Target, a WYL domain-containing protein from Bacillales (possibly a single domain of it): MSPVNIEKYVGRKAEIIYQDSKGNFTKRRVSVYSVRDGQVRVLDWGKKSFRTLKEERILSALPFVGRTG

Starting binder, a 124-residue nanobody (VHH): QVQLQESGGGLVQAGDSLRLSCAASGRTFSTYIMGWFRQAPGKEREFVAGISSDGGITHYADFVKGRFTISRDNVKNTVYLQMNSLKPEDTAVYYCAADGGSLYGPSAEYSSYWGQGTQVTVSS

Here is the predicted structure of the unmutated complex.
Amino acid sequence: MSPVNIEKYVGRKAEIIYQDSKGNFTKRRVSVYSVRDGQVRVLDWGKKSFRTLKEERILSALPFVGRTG
Amino acid sequence: QVQLQESGGGLVQAGDSLRLSCAASGRTFSTYIMGWFRQAPGKEREFVAGISSDGGITHYADFVKGRFTISRDNVKNTVYLQMNSLKPEDTAVYYCAADGGSLYGPSAEYSSYWGQGTQVTVSS
């Protein structure tokens, strides 16, 4: 299990630290739609698109209620 | 593969309501996250509203402020955007988008399907 409980953010916005496949750490503002089979399906506000993230690569998550855009 | 077709756009006055529809082909509609994006001339495309595959989770951009409602009908393979209290700044081409959830896709362009867009113009 990931040390981050991203499931509690389903239906909510979160600011996460994500490790991409190249090993870089990125801060992402997301709206979480689902968590299933190790996959987290989100709207990535910075990239303005839907993304599928690996749960194991989400290193931290905090509530985010600020403006996006 | 899914094809999306938006409809319901038009020219309206500020304060009016408009309902957009997006018809999707295929039996896999119920597995897709669906959403609406918009793009005004000279601006980047921006998210408007999204809805989970079963309809239980919705997200809205902050500028919506309760004016728009996304919904879906998985029997009719259609997603809707009810737009109330329209403002001139809502003028844009509105795009329906679908994301079937690529397990390993690096880009939304490969995992997302987009409609051709429908124009909404709100005059003051």

The site lies mostly on the target's strands, taking in G11 to K13, S31 to Y33, Q39, R41, L43, K48 to F50, T52 and K54, with loop residues including V10 and W45. Numbering runs sequentially along each chain and follows no antibody scheme. All structures and changes in binding are computational predictions, not laboratory measurements. Each mutant is compared with the reference, the best design so far.

## Mutant 1: position 57

I to V at position 57, in CDR2, ranks better than the start. The starting nanobody has no reliable placement on the target, whereas the mutant settles with V57 against target Y33. Valine is one carbon shorter and still nonpolar, so it may fit more easily beside the ring. This mutant becomes the reference.

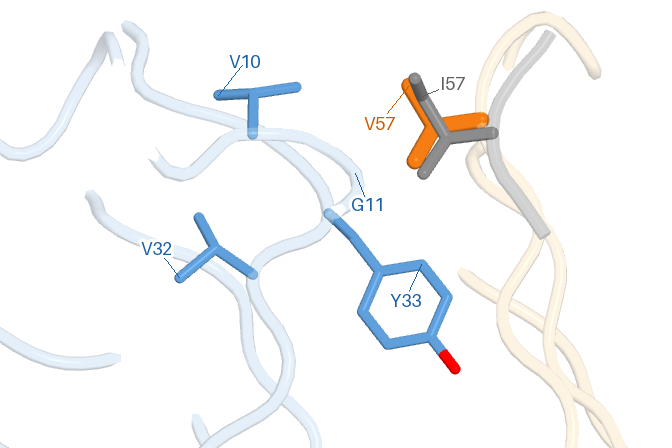
I to V at position 57, with the old side chain in gray, the new one in orange, and target V10, G11, V32 and Y33 in blue. These views use one predicted model apiece and draw its polar contacts as dashes; the description keeps to bonds found in a majority of the models.

## Mutant 2: position 97

With A to Y at position 97, in CDR3, the modelled interaction gets much weaker. A97 rests against target F50, and the mutant cannot be placed with confidence. A space suited to a methyl group probably cannot hold a ring. Alanine stays.

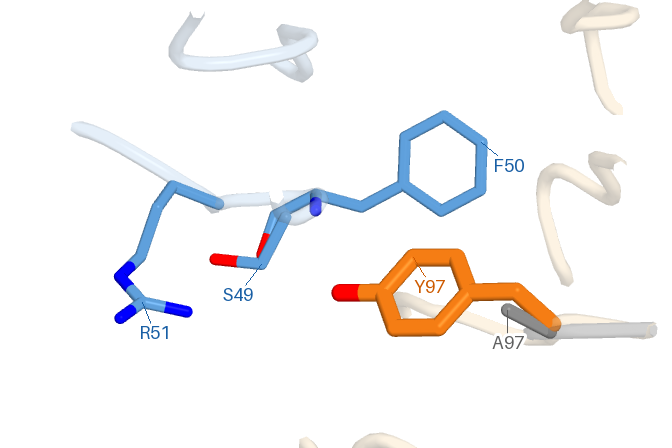
A to Y at position 97, overlaid on the reference pose, with target S49, F50 and R51.

## Mutant 3: position 99

D to I at position 99, in CDR3, ranks far worse. D99 also lies against target F50, and no dependable pose remains without it. Isoleucine might seem a good partner for an aromatic ring, but it removes a negative charge near target R41, a plausible cost. D99 is kept.

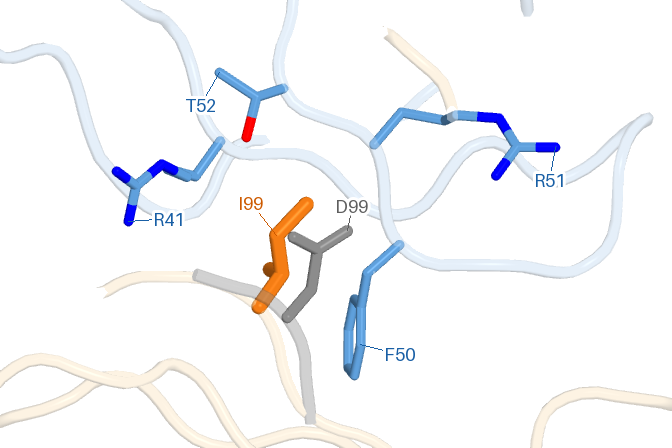
D to I at position 99, with target R41, F50, R51 and T52.

## Mutant 4: positions 50, 101 and 110

This mutant combines G to L at position 50 (CDR2) with G to T at position 101 and Y to L at position 110 (both CDR3). It ranks far worse, and its placement is uncertain.

In the reference, binder G50 grazes target Y33 and F50, and the G101 backbone hydrogen-bonds to target R41. Y110 lies against target R51 and T52 and hydrogen-bonds to the T52 backbone. Crowding at either glycine or loss of the tyrosine could be responsible. None of the three is retained.

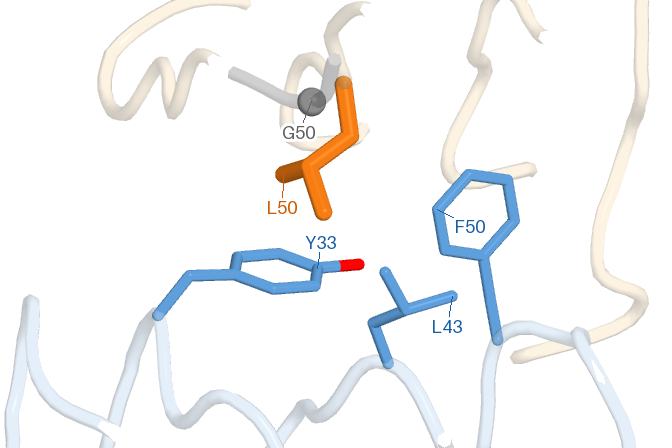
G to L at position 50, with target Y33, L43 and F50.

## Mutant 5: positions 34, 59 and 97

The modelled interaction weakens greatly with M to I at position 34 (CDR1), H to Y at position 59 (CDR2) and A to Y at position 97, and no clear pose emerges.

M34 only brushes target F50, while H59 nestles against target G11, R12, S31, V32 and Y33 and hydrogen-bonds to the V32 backbone. Tyrosine at 97 is already enough to lose the pose, so the other two substitutions cannot be judged. The reference stands.

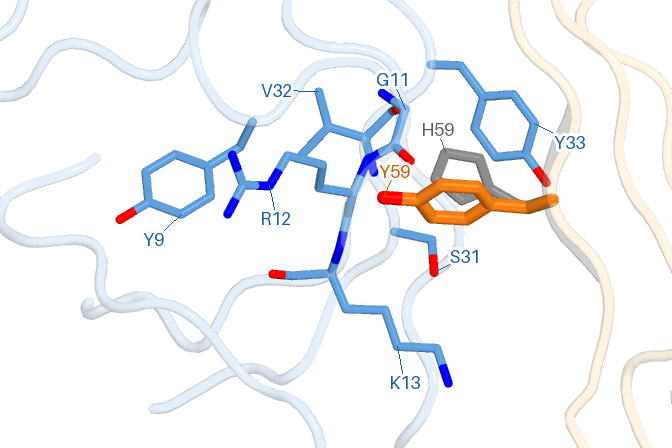
H to Y at position 59, overlaid on the reference pose, with target G11 to K13 and S31 to Y33.

## Mutant 6: position 35

G to T at position 35, in CDR1, ranks far worse and is dropped. G35 makes only glancing contact with target F50, yet the threonine mutant has no trustworthy pose. The glycine may matter for the room it leaves.

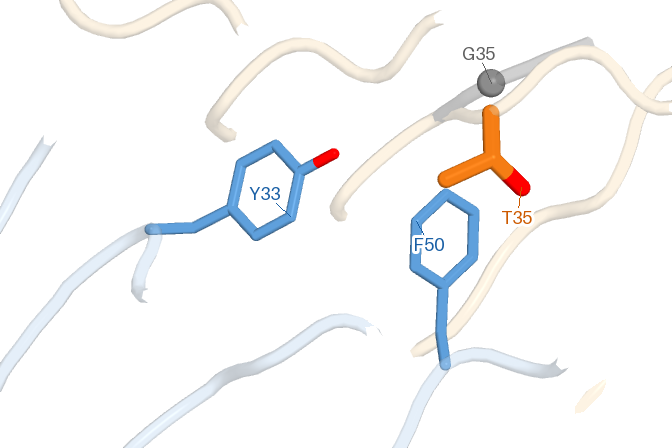
G to T at position 35, overlaid on the reference pose, with target Y33 and F50.

## Mutant 7: position 35

For G to K at position 35, the modelled interaction is much weaker and the placement again uncertain. A long charged side chain fares like a short branched one, which suggests too little space beside target F50. Glycine stays.

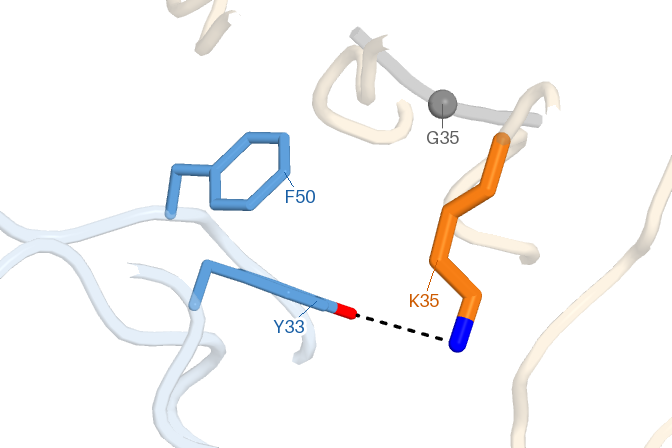
G to K at position 35, with target Y33 and F50.

## Mutant 8: position 112

S to N at position 112, in CDR3, ranks far better. Serine just skims target F50 and R51, whereas asparagine sits against F50 and hydrogen-bonds to its backbone. The longer amide side chain apparently reaches a partner that the hydroxyl cannot. The reference now carries V57 and N112.

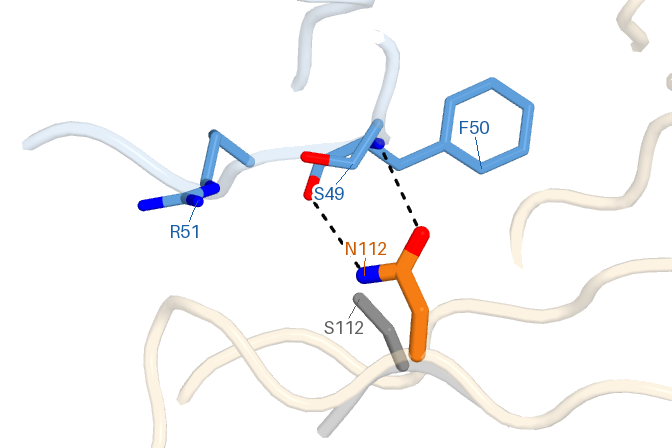
S to N at position 112, with target S49, F50 and R51.

## Mutant 9: position 59

H to Q at position 59 makes the modelled interaction much weaker. Glutamine keeps the hydrogen bond to the target's V32 backbone, adds one to S31, and still touches S31 and Y33. However, it gives up packing with G11, R12 and V32, and binder D99 loses a backbone hydrogen bond to target R41. An extra hydrogen bond seems a poor trade for the flat ring's broad contact, and H59 is kept.

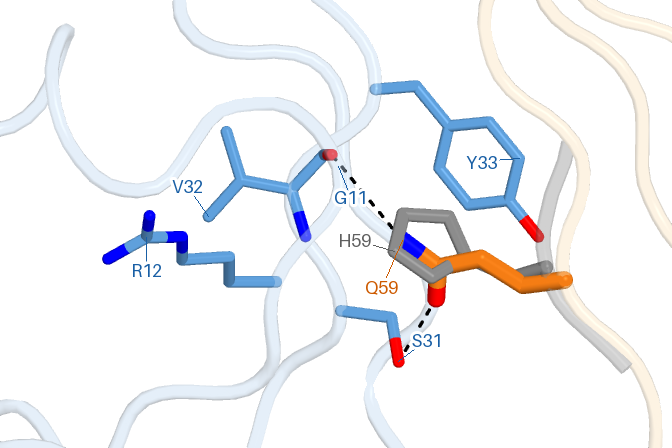
H to Q at position 59, with target G11, R12, S31, V32 and Y33.

## Mutant 10: position 57

V to T at position 57 ranks worse. In this reference V57 touches both V10 and Y33 of the target, while threonine keeps only Y33. The two side chains are similar in shape, so the likely cost is a hydroxyl where a methyl suits the nonpolar surface. Valine remains.

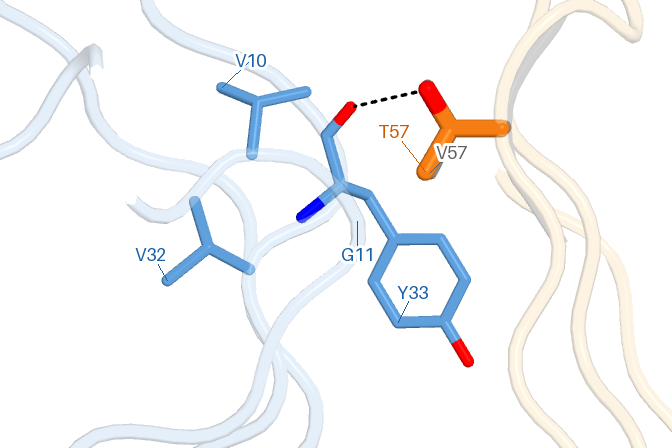
V to T at position 57, with target V10, G11, V32 and Y33.

## Mutant 11: position 59

H to I at position 59 ranks far worse and is set aside. Isoleucine contacts only target S31 and Y33, and its side chain cannot hydrogen-bond to the V32 backbone. Like glutamine, it misses G11 and R12, supporting the idea that histidine's shape matters.

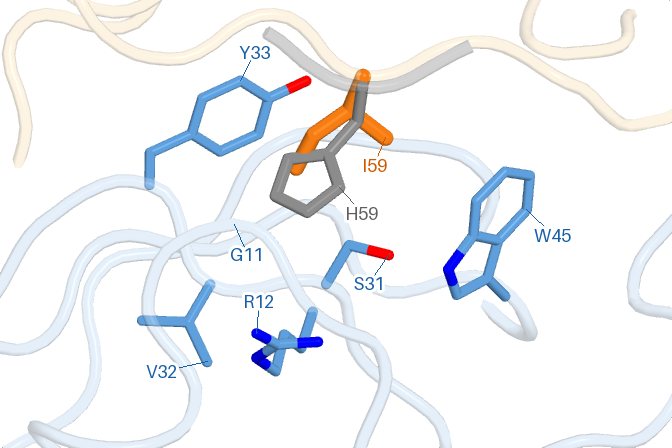
H to I at position 59, with target G11, R12, S31 to Y33 and W45.

## Mutant 12: positions 33, 50 and 57

Together, I to L at position 33 (CDR1), G to S at position 50 and V to G at position 57 leave the modelled interaction much weaker, with no settled pose.

Binder I33 normally fits against target Y33, R41 and F50, binder G50 lightly touches Y33 and F50, and V57 meets V10 and Y33. All three substitutions alter the surroundings of target Y33, so no single cause can be picked out. The reference is unchanged.

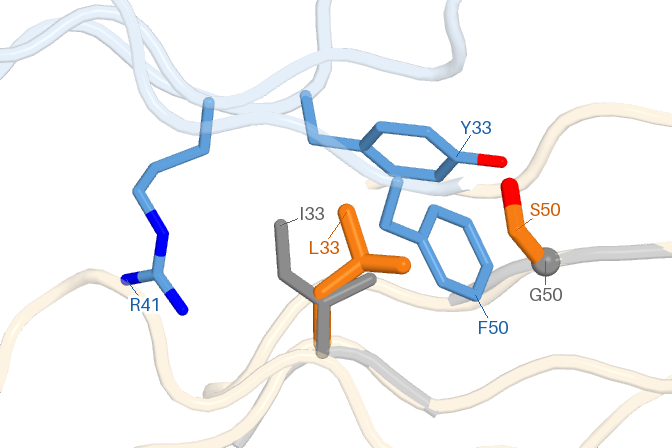
I to L at position 33 and G to S at position 50, overlaid on the reference pose, with target Y33, R41 and F50.

## Mutant 13: position 112

N to Y at position 112 ranks far worse. The hydrogen bond and packing that N112 makes with target F50 give way to an uncertain pose. If serine is too short here, tyrosine is probably too bulky. Asparagine stays.

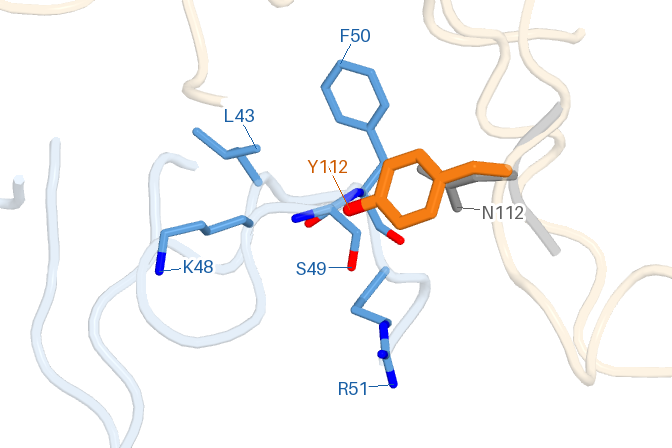
N to Y at position 112, overlaid on the reference pose, with target L43 and K48 to R51.

## Mutant 14: position 57

The modelled interaction becomes much weaker with V to R at position 57. Valine's fit against target V10 and Y33 is replaced by no reliable placement at all. Along with isoleucine and threonine, this points to a position that prefers a compact, nonpolar side chain. V57 is retained.

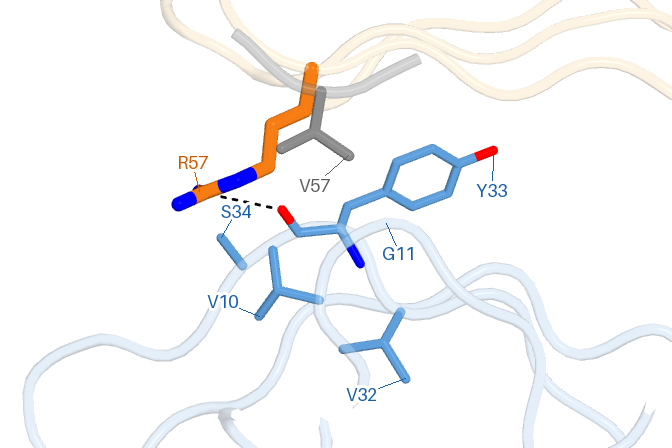
V to R at position 57, with target V10, G11 and V32 to S34.

## Mutant 15: positions 103, 105 and 107

Three CDR3 substitutions, L to R at position 103, G to S at position 105 and S to E at position 107, together rank better. L103 lies against target Q39, but none of the new residues touches the target consistently.

Elsewhere, binder G101 gains a backbone hydrogen bond to target R41, and Y104 comes to rest against target K54. Binder S52 loses contact with target Y33, and D99 loses its backbone hydrogen bond to R41 and a hydrogen bond to target T52. The loop may be rearranging, but the contacts do not clearly explain the gain. All three enter the reference as a group.

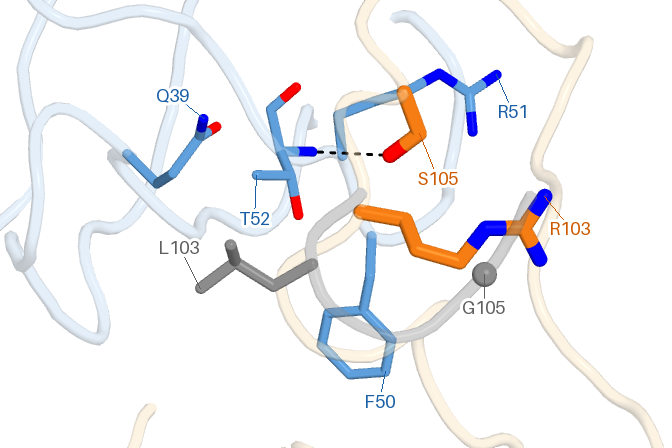
L to R at position 103 and G to S at position 105, with target Q39 and F50 to T52.

## Mutant 16: positions 50, 104 and 105

G to V at position 50, Y to N at position 104 (CDR3) and S to F at position 105 rank far worse in combination, and the pose becomes unreliable.

In the reference, G50 grazes target Y33, Y104 leans on target K54, and S105 has no lasting contact. Every mutant that replaces G50 loses its pose, which hints at crowding, but each carries other substitutions too. None is kept.

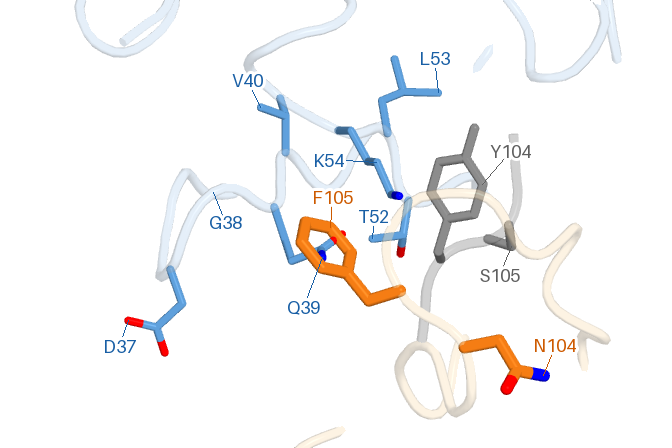
Y to N at position 104 and S to F at position 105, overlaid on the reference pose, with target D37 to V40 and T52 to K54.

## Mutant 17: positions 51, 104 and 105

With I to Y at position 51 (CDR2), Y to F at position 104 and S to D at position 105, the modelled interaction gets weaker. Binder residue 51 just brushes target Y33 either way. F104 lacks tyrosine's contact with target K54, while D105 touches and hydrogen-bonds to target S21.

Binder Y32 and S52 gain contact with target R41 and Y33, respectively, and binder R45 hydrogen-bonds to the target's K48 backbone, but G101 loses its bond to R41. The losses may outweigh the gains, though the contacts do not settle this. The reference stands.

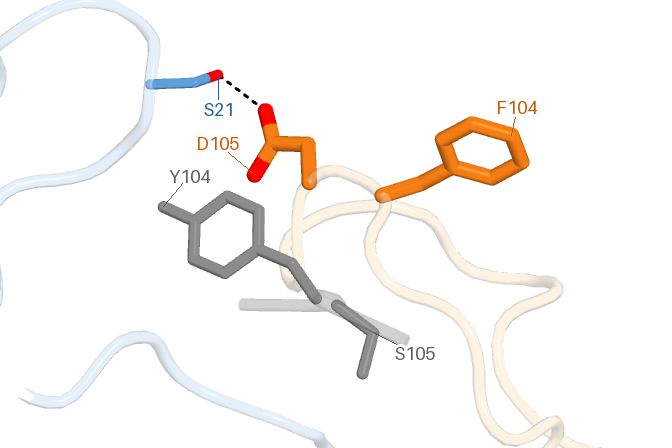
Y to F at position 104 and S to D at position 105, with the reference overlaid on the mutant's pose and target S21 drawn.

## Resulting design

Mutant 15, carrying V57, R103, S105, E107 and N112, is the best overall. It ranks far better than the start, and its interface is predicted with confidence.

Its sequence: QVQLQESGGGLVQAGDSLRLSCAASGRTFSTYIMGWFRQAPGKEREFVAGISSDGGVTHYADFVKGRFTISRDNVKNTVYLQMNSLKPEDTAVYYCAADGGSRYSPEAEYSNYWGQGTQVTVSS

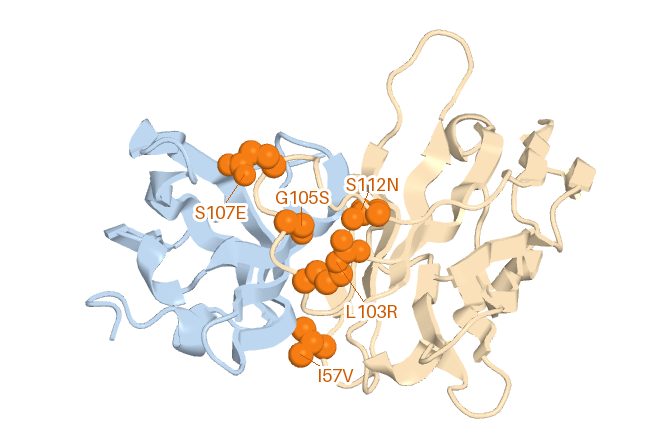
The whole final complex, with the target in pale blue, the binder in pale orange and side chains that differ from the start as orange spheres.

## What the predictions favor

The modelled interface centers on the target's F50 and Y33. Binder I33, D99, N112 and framework F37 and F47 surround F50, with the two phenylalanines also covering target L43. Position 112 favors a medium-sized amide that reaches the F50 backbone. Beside Y33, position 57 favors compact, nonpolar valine, and position 59 favors histidine, which combines broad packing with a hydrogen bond to the target's V32 backbone.

The target's basic residues find acidic or backbone partners. Binder D99, E44 and D62 form salt bridges with R41, K48 and K13, respectively, the backbones of binder T31 and G101 hydrogen-bond to R41, and binder Y104 lies against K54. Of these, only D99 is tested by a single substitution.

The predictions argue against added bulk at binder positions 35 and 97 and, less certainly, 50. They also disfavor polar or larger residues at 57, glutamine or isoleucine at 59, isoleucine in place of the acid at 99, and a large ring at 112.